# Fitting a helical minibinder to Cmr5

A phenylalanine projects from one helix of the target, with a run of small glycine and alanine side chains beside it, and charged residues lie further out around the site. The target is Cmr5 from Thermogemmatispora, a protein associated with the CRISPR type III-B/RAMP module, and the binder was a helical miniprotein of 87 residues.

Target sequence: MIEEKQPARRLLEQERGKFAWNCIQEIKKLPSAELQAEYRTRALTFNQMVQINGLGATLGFLKAKATKEQKGGQEQQVLSAYGYLLQHLTNWMHQRGFVANEDQKFDALLSWVLEEADREEYRRATTECLAFGDWLRRFAEAELSKEDSQQATGPGQQGGRE

Starting binder: MSESEKRRKKFSNKIMAKMIKLQIKAIKKAKDPDKFMSKVLKNDKFKEIKEKLEKIAKSKEVNEEKEKEAEKLHDELWDVLEKIAKE

The predicted pose of the binder on its target:
């Protein structure tokens, strides 16, 4: 491999940014202001959690809150903001070649961390997730509103409306 | 990869995976997951146990003594996590 790595690094960084941008635009189009604000919070705190608790624990945190309660034994899962963030991380890491995801599972990245990754792969995945998370944080801060700034004008005890 | 390396790698993954599974269980019990994560980050006992588990996971040898030590540490970890989750 003789080619300069500087251009390849710039193209990868552009791909990270573009992918993260599309993730944020997806969230911005969702009808729930509460979900958008929750996603913003998760995106803004993701890298800090990874740096202190590690990638696996952070993904576990997202997974634990990833689906909303279902009534009546419905099989369809409804993703929370935590679930969307885990899905976005999974999809990016799938595109980067870390994770096979033929079954389109929103949490395949966590499964891979728990069942497949070795120490070196885990370290590389952590670095990549942090690089991607930096773009998510920047775009979430710029594009998504806090729940209070989107709050309905009615006299509510809850912070958000919707 | 030798059979010895495969067992060591599986042992290492099992130890770290169980730590994550315990955190998931605790987070599901927490009323405020952000508060839980913040408290875990600052908890000295959690940090101590995590470091000990990481050292066992990096061990070049897999034996019954290390498995028992990891099991004890996982039990202690659960006690810490459950307490934090209930706060």
């Amino acid at each position: 491999m003789i080619e300069e790595k500087q251009p390849a690094r710039r193209l990868l960084e552009q791909e990270r940014g573009k992918f993260a941008w599309n993730c944020i635009q997806e969230i911005k189009k969702l009808p729930s202001a509460e979900l958008q604000a929750e996603y913003r919070t998760r995106a803004l705190t993701f890298n800090q959690m990874v740096q202190i608790n590690g990638l696996g624990a952070t993904l576990g945190f997202l997974k634990a809150k990833a689906t909303k309660e279902q009534k009546g034994g419905q099989e369809q899962q409804v993703l929370s903001a935590y679930g969307y963030l885990l899905q976005h991380l999974t999809n990016w890491m799938h595109q980067r070649g870390f994770v096979a995801n033929e079954d389109q599972k929103f949490d395949a990245l966590l499964s891979w961390v728990l069942e497949e990754a070795d120490r070196e792969e885990y370290r590389r995945a952590t670095t990549e997730c942090l690089a991607f998370g930096d773009w998510l944080r920047r775009f979430a801060e710029a594009e998504l509103s806090k729940e209070d700034s989107q709050q309905a004008t009615g006299p509510g005890q809850q912070g958000g409306r919707e | 990869m030798s059979e010895s390396e495969k067992r060591r790698k599986k042992f290492s993954n099992k130890i770290m995976a169980k730590m994550i599974k315990l955190q998931i269980k605790a987070i599901k019990k927490a009323k405020d997951p952000d508060k839980f994560m913040s408290k875990v980050l600052k908890n000295d006992k959690f940090k101590e146990i995590k470091e000990k588990l990481e050292k066992i996971a990096k061990s070049k040898e897999v034996n019954e003594e290390k498995e028992k030590e990891a099991e004890k540490l996982h039990d202690e970890l659960w006690d810490v996590l459950e307490k934090i989750a209930k706060e």

All the structures and binding effects described here were computed rather than measured, and they could be mistaken.

In the starting model, the binder's first helix laid Ala17, Ile20, Ile24 and Ile27 across a target surface made of Leu114, Gly56, Gly60 and Phe61. Its second helix brought Pro33, Met37 and Leu41 against the target's Phe61, Met49, Ile52 and Asn53. Each variant was made from the best design up to that point, the working design, and compared with it. All mutations were in the binder.

## I27R

Ile27, on the binder's first helix, lay against the target's Phe61, Ala64 and Lys65, and its backbone made a hydrogen bond to Lys65. With arginine introduced here, the predicted verdict for binding was impairment, and the starting design was retained.

The variant had no reliable modelled pose, so its contacts could not be read. Arginine probably suited the spot poorly, since it replaced a compact hydrophobic group beside an aromatic ring and brought positive charge close to a lysine.

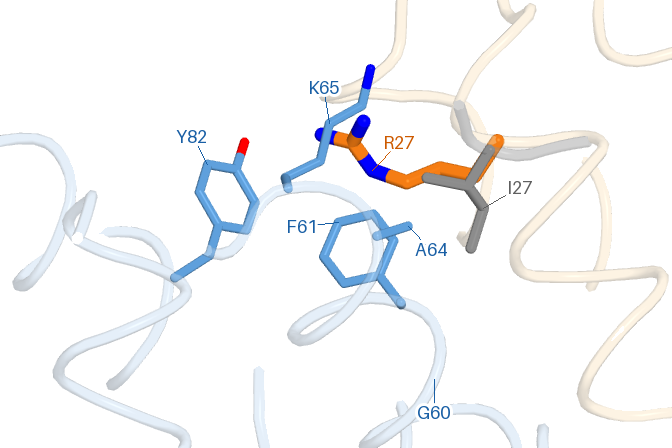
I27R near the target's Phe61, Ala64 and Lys65, laid onto the earlier pose, with the old side chain gray, the new one orange and target residues blue. Only one of the repeated predictions is pictured each time, with dashes for its possible hydrogen bonds; the discussion ignores those that don't recur across predictions.

## I20L

Further back along the same helix, Ile20 rested on the target's Gly56 and Leu114. Versus the working design, the I20L variant was predicted to be about as good a binder, and it was not carried forward.

Leucine kept the same partners, while the binder's Ile24 picked up a contact with the target's Leu110. This patch apparently accepted an aliphatic side chain of this size wherever it branched.

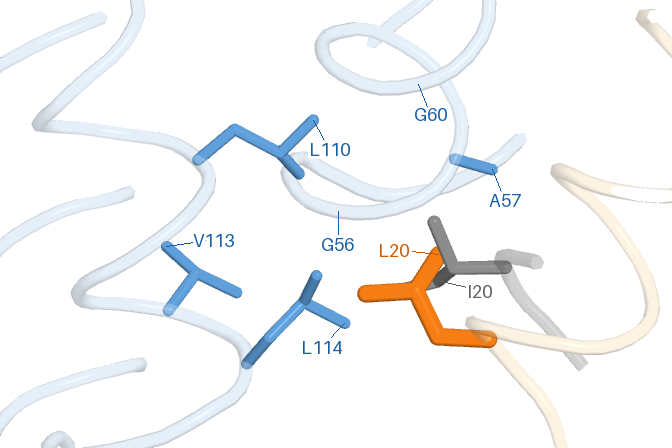
I20L beside the target's Gly56, Leu110 and Leu114.

## K9A+K50M

Lys9, on the first helix, formed a salt bridge with the target's Asp118, and Lys50, on the third, donated a hydrogen bond to the backbone of the target's Ile52. Against the target, the K9A+K50M form was predicted to perform worse than the working design, so both lysines stayed.

No dependable pose emerged. Neither alanine nor methionine can supply lysine's charged, hydrogen-bonding tip, which may explain the loss, but the blame could not be assigned to either mutation alone.

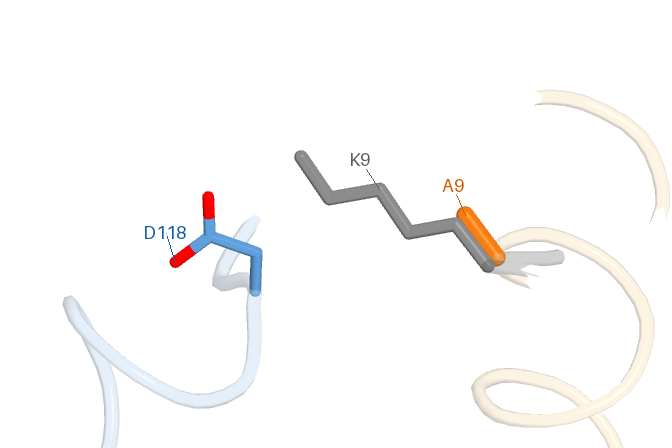
The K9A mutation near the target's Asp118, laid onto the earlier pose.

## K58D

Lys58, on the binder's third helix, had no consistent partner on the target. When aspartate took its place, the computed verdict was improvement, and K58D entered the working design.

Asp58 formed salt bridges with the target's Arg119 and Arg123, and elsewhere the binder's Gln23 settled against the target's Ala57. These arginines sit one turn apart on a helix and make a positive patch. Reversing the charge opposite them probably turned repulsion into attraction.

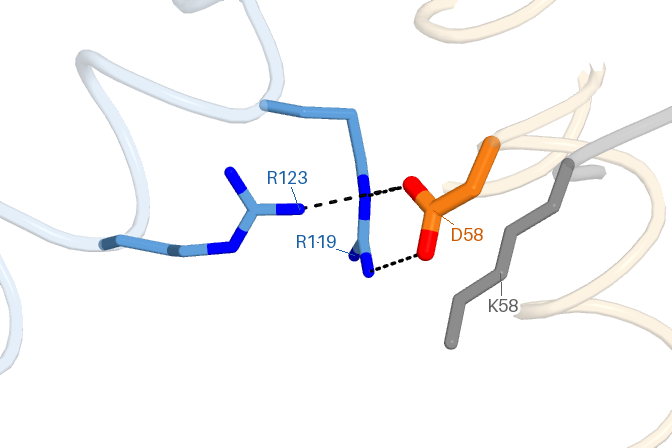
K58D with the target's Arg119 and Arg123.

## M16Q

Met16, on the first helix, leaned against the target's Arg119. Compared with the working design, the M16Q variant was predicted to be the stronger binder, and the mutation was kept.

Gln16 still lay along Arg119, but it also hydrogen-bonded to it and touched the target's Tyr122. Glutamine has roughly methionine's reach and ends in an amide, whose oxygen can accept a hydrogen bond from arginine. That polar tip was the likely source of the gain.

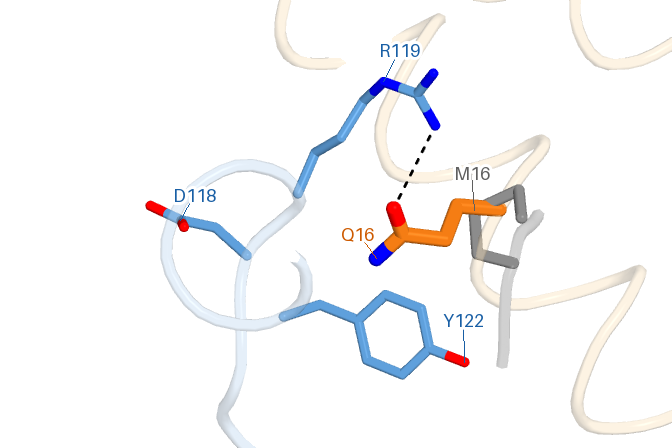
M16Q among the target's Asp118, Arg119 and Tyr122.

## D58W

In the current model, the binder's Asp58 held a salt bridge to the target's Arg119. The D58W form was predicted to perform far worse against the target than the working design, and the aspartate remained.

The tryptophan variant could not be placed on the target with any certainty. An indole can stack on arginine, but it carries no negative charge and needs much more room, and either difference could have mattered.

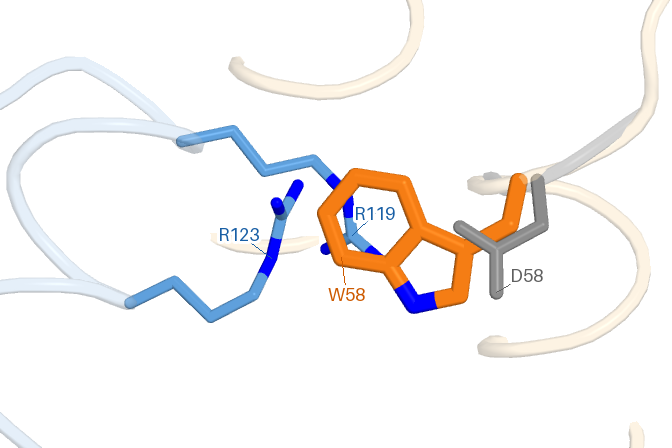
D58W by the target's Arg119 and Arg123, laid onto the earlier pose.

## S12Y

Ser12, a turn before Gln16 on the binder's first helix, only grazed the target's Arg119. With tyrosine there, the prediction for binding was essentially no change, and the working design kept its serine.

Tyr12 rested on the target's Asp118 and Arg119, and the binder's Lys9 also packed against Asp118. However, Gln16 no longer lay along Arg119, and Ile20 lost a contact with the target's Tyr122. The ring seems to have traded existing contacts for new ones of similar worth.

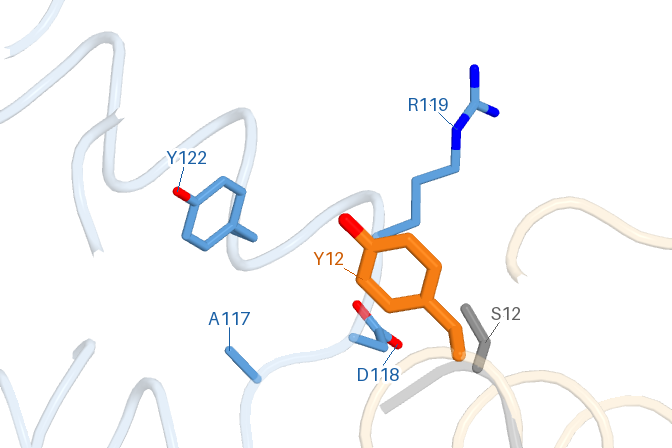
S12Y near the target's Asp118, Arg119 and Tyr122, with the old binder laid onto the new pose.

## N13K

The binder's Asn13 touched the target's Asp118 and hydrogen-bonded to the backbone of Arg119. Versus the working design, the N13K variant was expected to bind more strongly, and it became the new working design.

Lys13 reached the backbone of the target's Glu116 with a hydrogen bond and lay across the loop residues Ala117 and Asp118. The binder's Gln16 gained a hydrogen bond to the backbone of Ala117 as well. A target helix ends at Glu116, and the free carbonyls at such an end are good partners for a lysine amine. The acidic surroundings may have helped, although no salt bridge appeared.

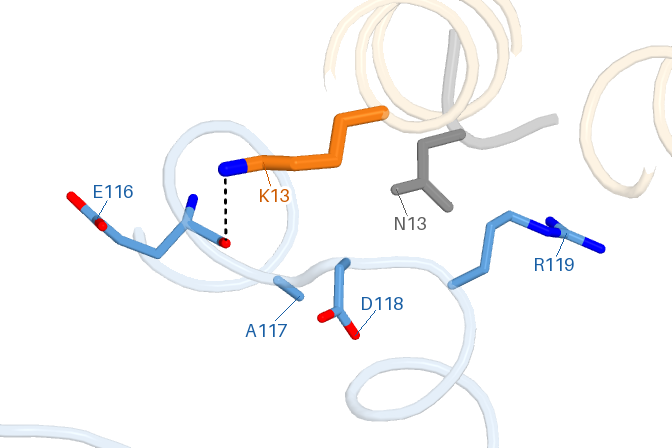
N13K alongside the target's Glu116, Ala117, Asp118 and Arg119.

## D58W, repeated

Tryptophan was tried at position 58 again, now in the design carrying Lys13, where Asp58 paired with the target's Arg119 and Arg123. Against the target, this form was computed to perform far worse than the working design, and it was discarded.

This time there was a pose to inspect. Trp58 lay on Arg119 and hydrogen-bonded to it through the binder backbone, but the salt bridges were gone. The binder's Gln16 also lost its hold on Arg119 and on the backbone of Ala117. The bulky ring appeared to cost both the charge pairing and the neighbouring polar network.

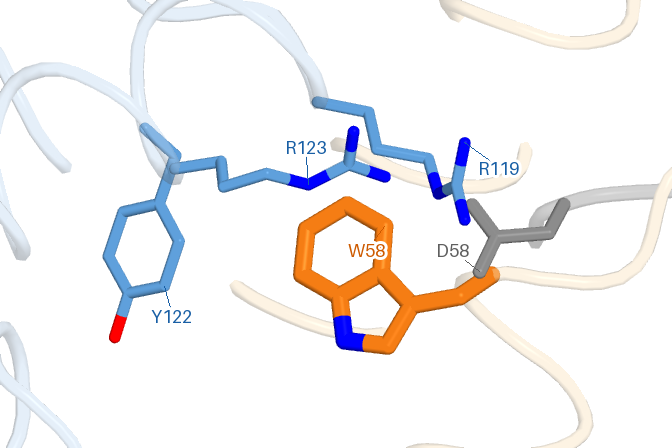
D58W with the target's Arg119, Tyr122 and Arg123.

## S12G+K21R

Both positions lay on the binder's first helix, where Ser12 brushed the target's Arg119 and Lys21 made only a glancing contact with its Leu114. With the pair introduced, the predicted verdict was improvement, and both mutations were carried forward.

Gly12 remained marginal to the interface. Arg21 packed against Leu114 and hydrogen-bonded to its backbone, while the binder's Lys13 added a contact with the target's Glu116. Arginine's longer reach and broad hydrogen-bonding head offer a plausible explanation, but neither mutation was tested alone, so the gain belonged to the pair.

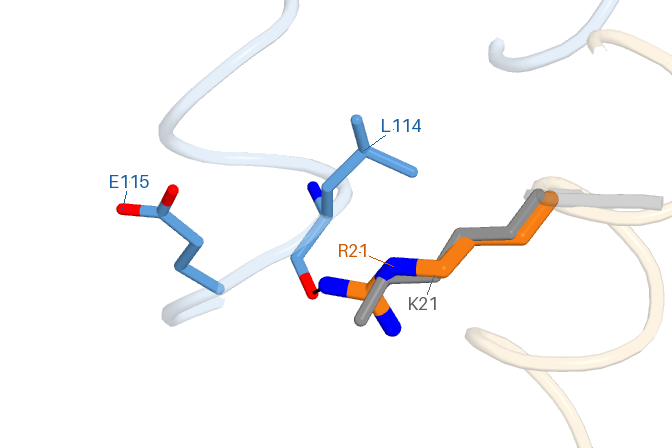
The K21R mutation beside the target's Leu114 and Glu115.

## A57Y

Ala57 of the binder, next to Asp58 on the third helix, sat against the target's Arg119. Relative to the working design, the A57Y variant was predicted to be a much weaker binder, so the alanine was retained.

Tyr57 still touched Arg119, but the binder's Gln16 lost its hydrogen bond and its packing with that arginine. Unlike the ring tried at position 12, this one probably took up space that the arginine needed in order to meet Gln16's amide.

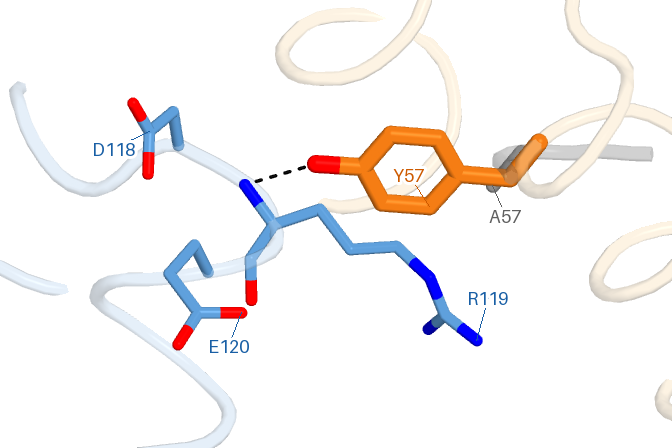
A57Y near the target's Asp118, Arg119 and Glu120.

## A17P+D34V

Ala17, midway along the binder's first helix, was only lightly in contact with the target's Leu114. Asp34, on the second helix, formed salt bridges with the target's Arg42 and Lys65 and touched Phe61. The A17P+D34V form was predicted to perform far worse than the working design and was dropped.

Pro17 stayed at the fringe of Leu114, and Val34 kept the Phe61 contact but could form no salt bridges. The binder's Gln16 lost its hydrogen bond to the backbone of the target's Ala117. Proline may have distorted the helix beside Gln16, and the missing charge may have weakened the other end of the interface, but the two effects could not be separated.

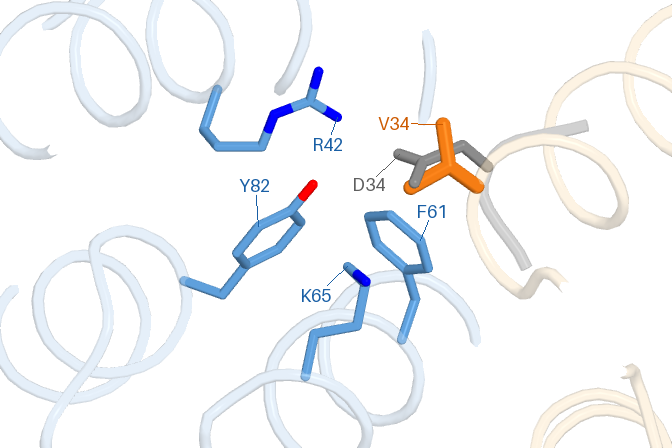
The D34V mutation among the target's Arg42, Phe61 and Lys65.

## D58F

This mutation put a smaller aromatic ring than tryptophan in place of Asp58, the binder's partner for the target's Arg119 and Arg123. The computed verdict for binding was severe impairment, and the working design was unchanged.

Phe58 merely rested on Arg119. The binder's Gln16 lost its packing on that arginine and its bond to the Ala117 backbone, and Gln23 lost a hydrogen bond to the backbone of the target's Asn53. A regained salt bridge from the binder's Lys9 to Asp118 did not make up for this. With lysine, tryptophan and phenylalanine all behind aspartate, the position seemed to call for a small, negative side chain.

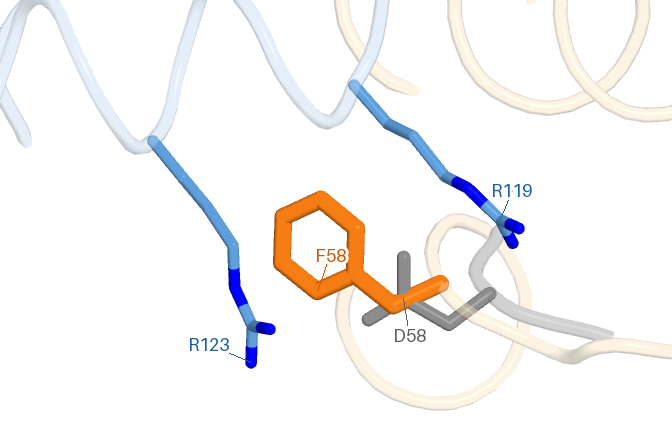
D58F facing the target's Arg119 and Arg123.

## Q16F

The binder's Gln16 hydrogen-bonded to the target's Arg119 and to the backbone of Ala117, and it packed against Arg119 and Tyr122. Versus the working design, the Q16F variant was predicted to be the weaker binder, and glutamine stayed.

Phe16 preserved the packing but could make none of the hydrogen bonds, and the binder's Ala57 lost contact with Arg119. As the comparison with methionine had suggested, hydrophobic contact alone was apparently worth less here than a well-placed amide.

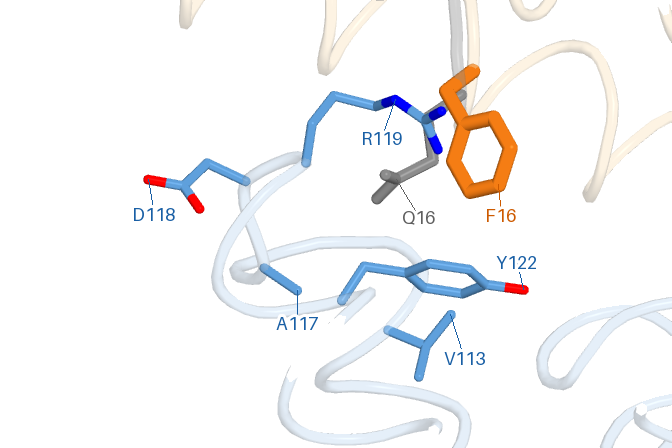
Q16F with the target's Ala117, Arg119 and Tyr122.

## K13Y

The binder's Lys13 by now hydrogen-bonded to the backbone of the target's Glu115 and Glu116 and lay against Glu116 and Ala117. Against the target, the K13Y form was expected to perform worse than the working design, and it was not adopted.

Tyr13 still touched Ala117, but its hydrogen bond went to the backbone of the target's Leu114 instead. A neutral hydroxyl on a rigid ring probably served this helix end less well than a flexible, charged amine able to span neighbouring carbonyls.

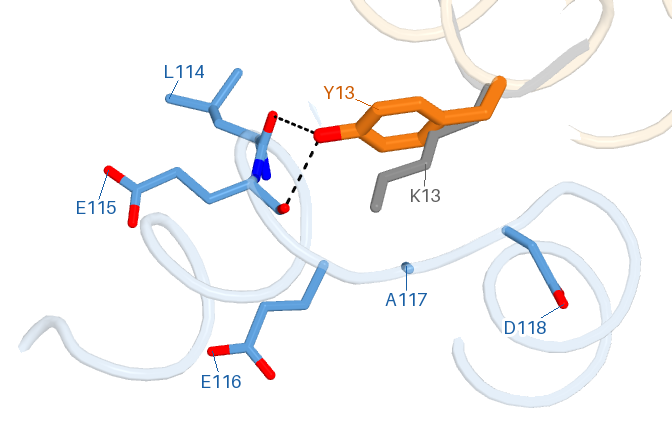
K13Y beside the target's Leu114, Glu115, Glu116 and Ala117.

## The final design

The best design carried S12G+N13K+M16Q+K21R+K58D. It had a confidently modelled interface and was predicted to bind far better than the starting design.

Final binder: MSESEKRRKKFGKKIQAKMIRLQIKAIKKAKDPDKFMSKVLKNDKFKEIKEKLEKIADSKEVNEEKEKEAEKLHDELWDVLEKIAKE

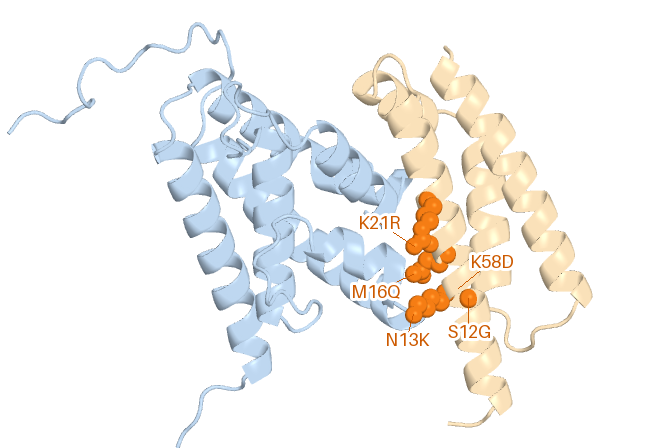
The whole final complex, with the target pale blue, the binder pale orange and the side chains that differ from the start as orange spheres.

## What Cmr5 wants from a binder

The predictions favor a hydrophobic centre with carefully matched polar edges. Binder residues Ile20, Ile24, Ile27, Pro33, Met37 and Leu41 covered the target surface from Leu114 across Gly56, Gly60 and Phe61 to Met49 and Ile52. Few of these were varied, but leucine was tolerated at 20 and arginine was disfavored at 27.

Around the target's Arg119 and Arg123, the models preferred an aspartate at binder position 58, a small residue at 57 and a glutamine at 16. Where the target helix ends, from Leu114 to Glu116, they favored long, positive hydrogen-bond donors: lysine at 13 and, on evidence shared with Gly12, arginine at 21. Asp34, opposite the target's Arg42 and Lys65, also looked worth keeping, although it was only changed together with a proline at 17.

The clearest thing to avoid was an aromatic ring among the polar contacts. Rings lowered predicted binding at 13 and 16, lowered it greatly at 57 and 58, and brought no gain at 12. Removing Lys9 and Lys50 together was also disfavored, as was combining a mid-helix proline with the loss of Asp34.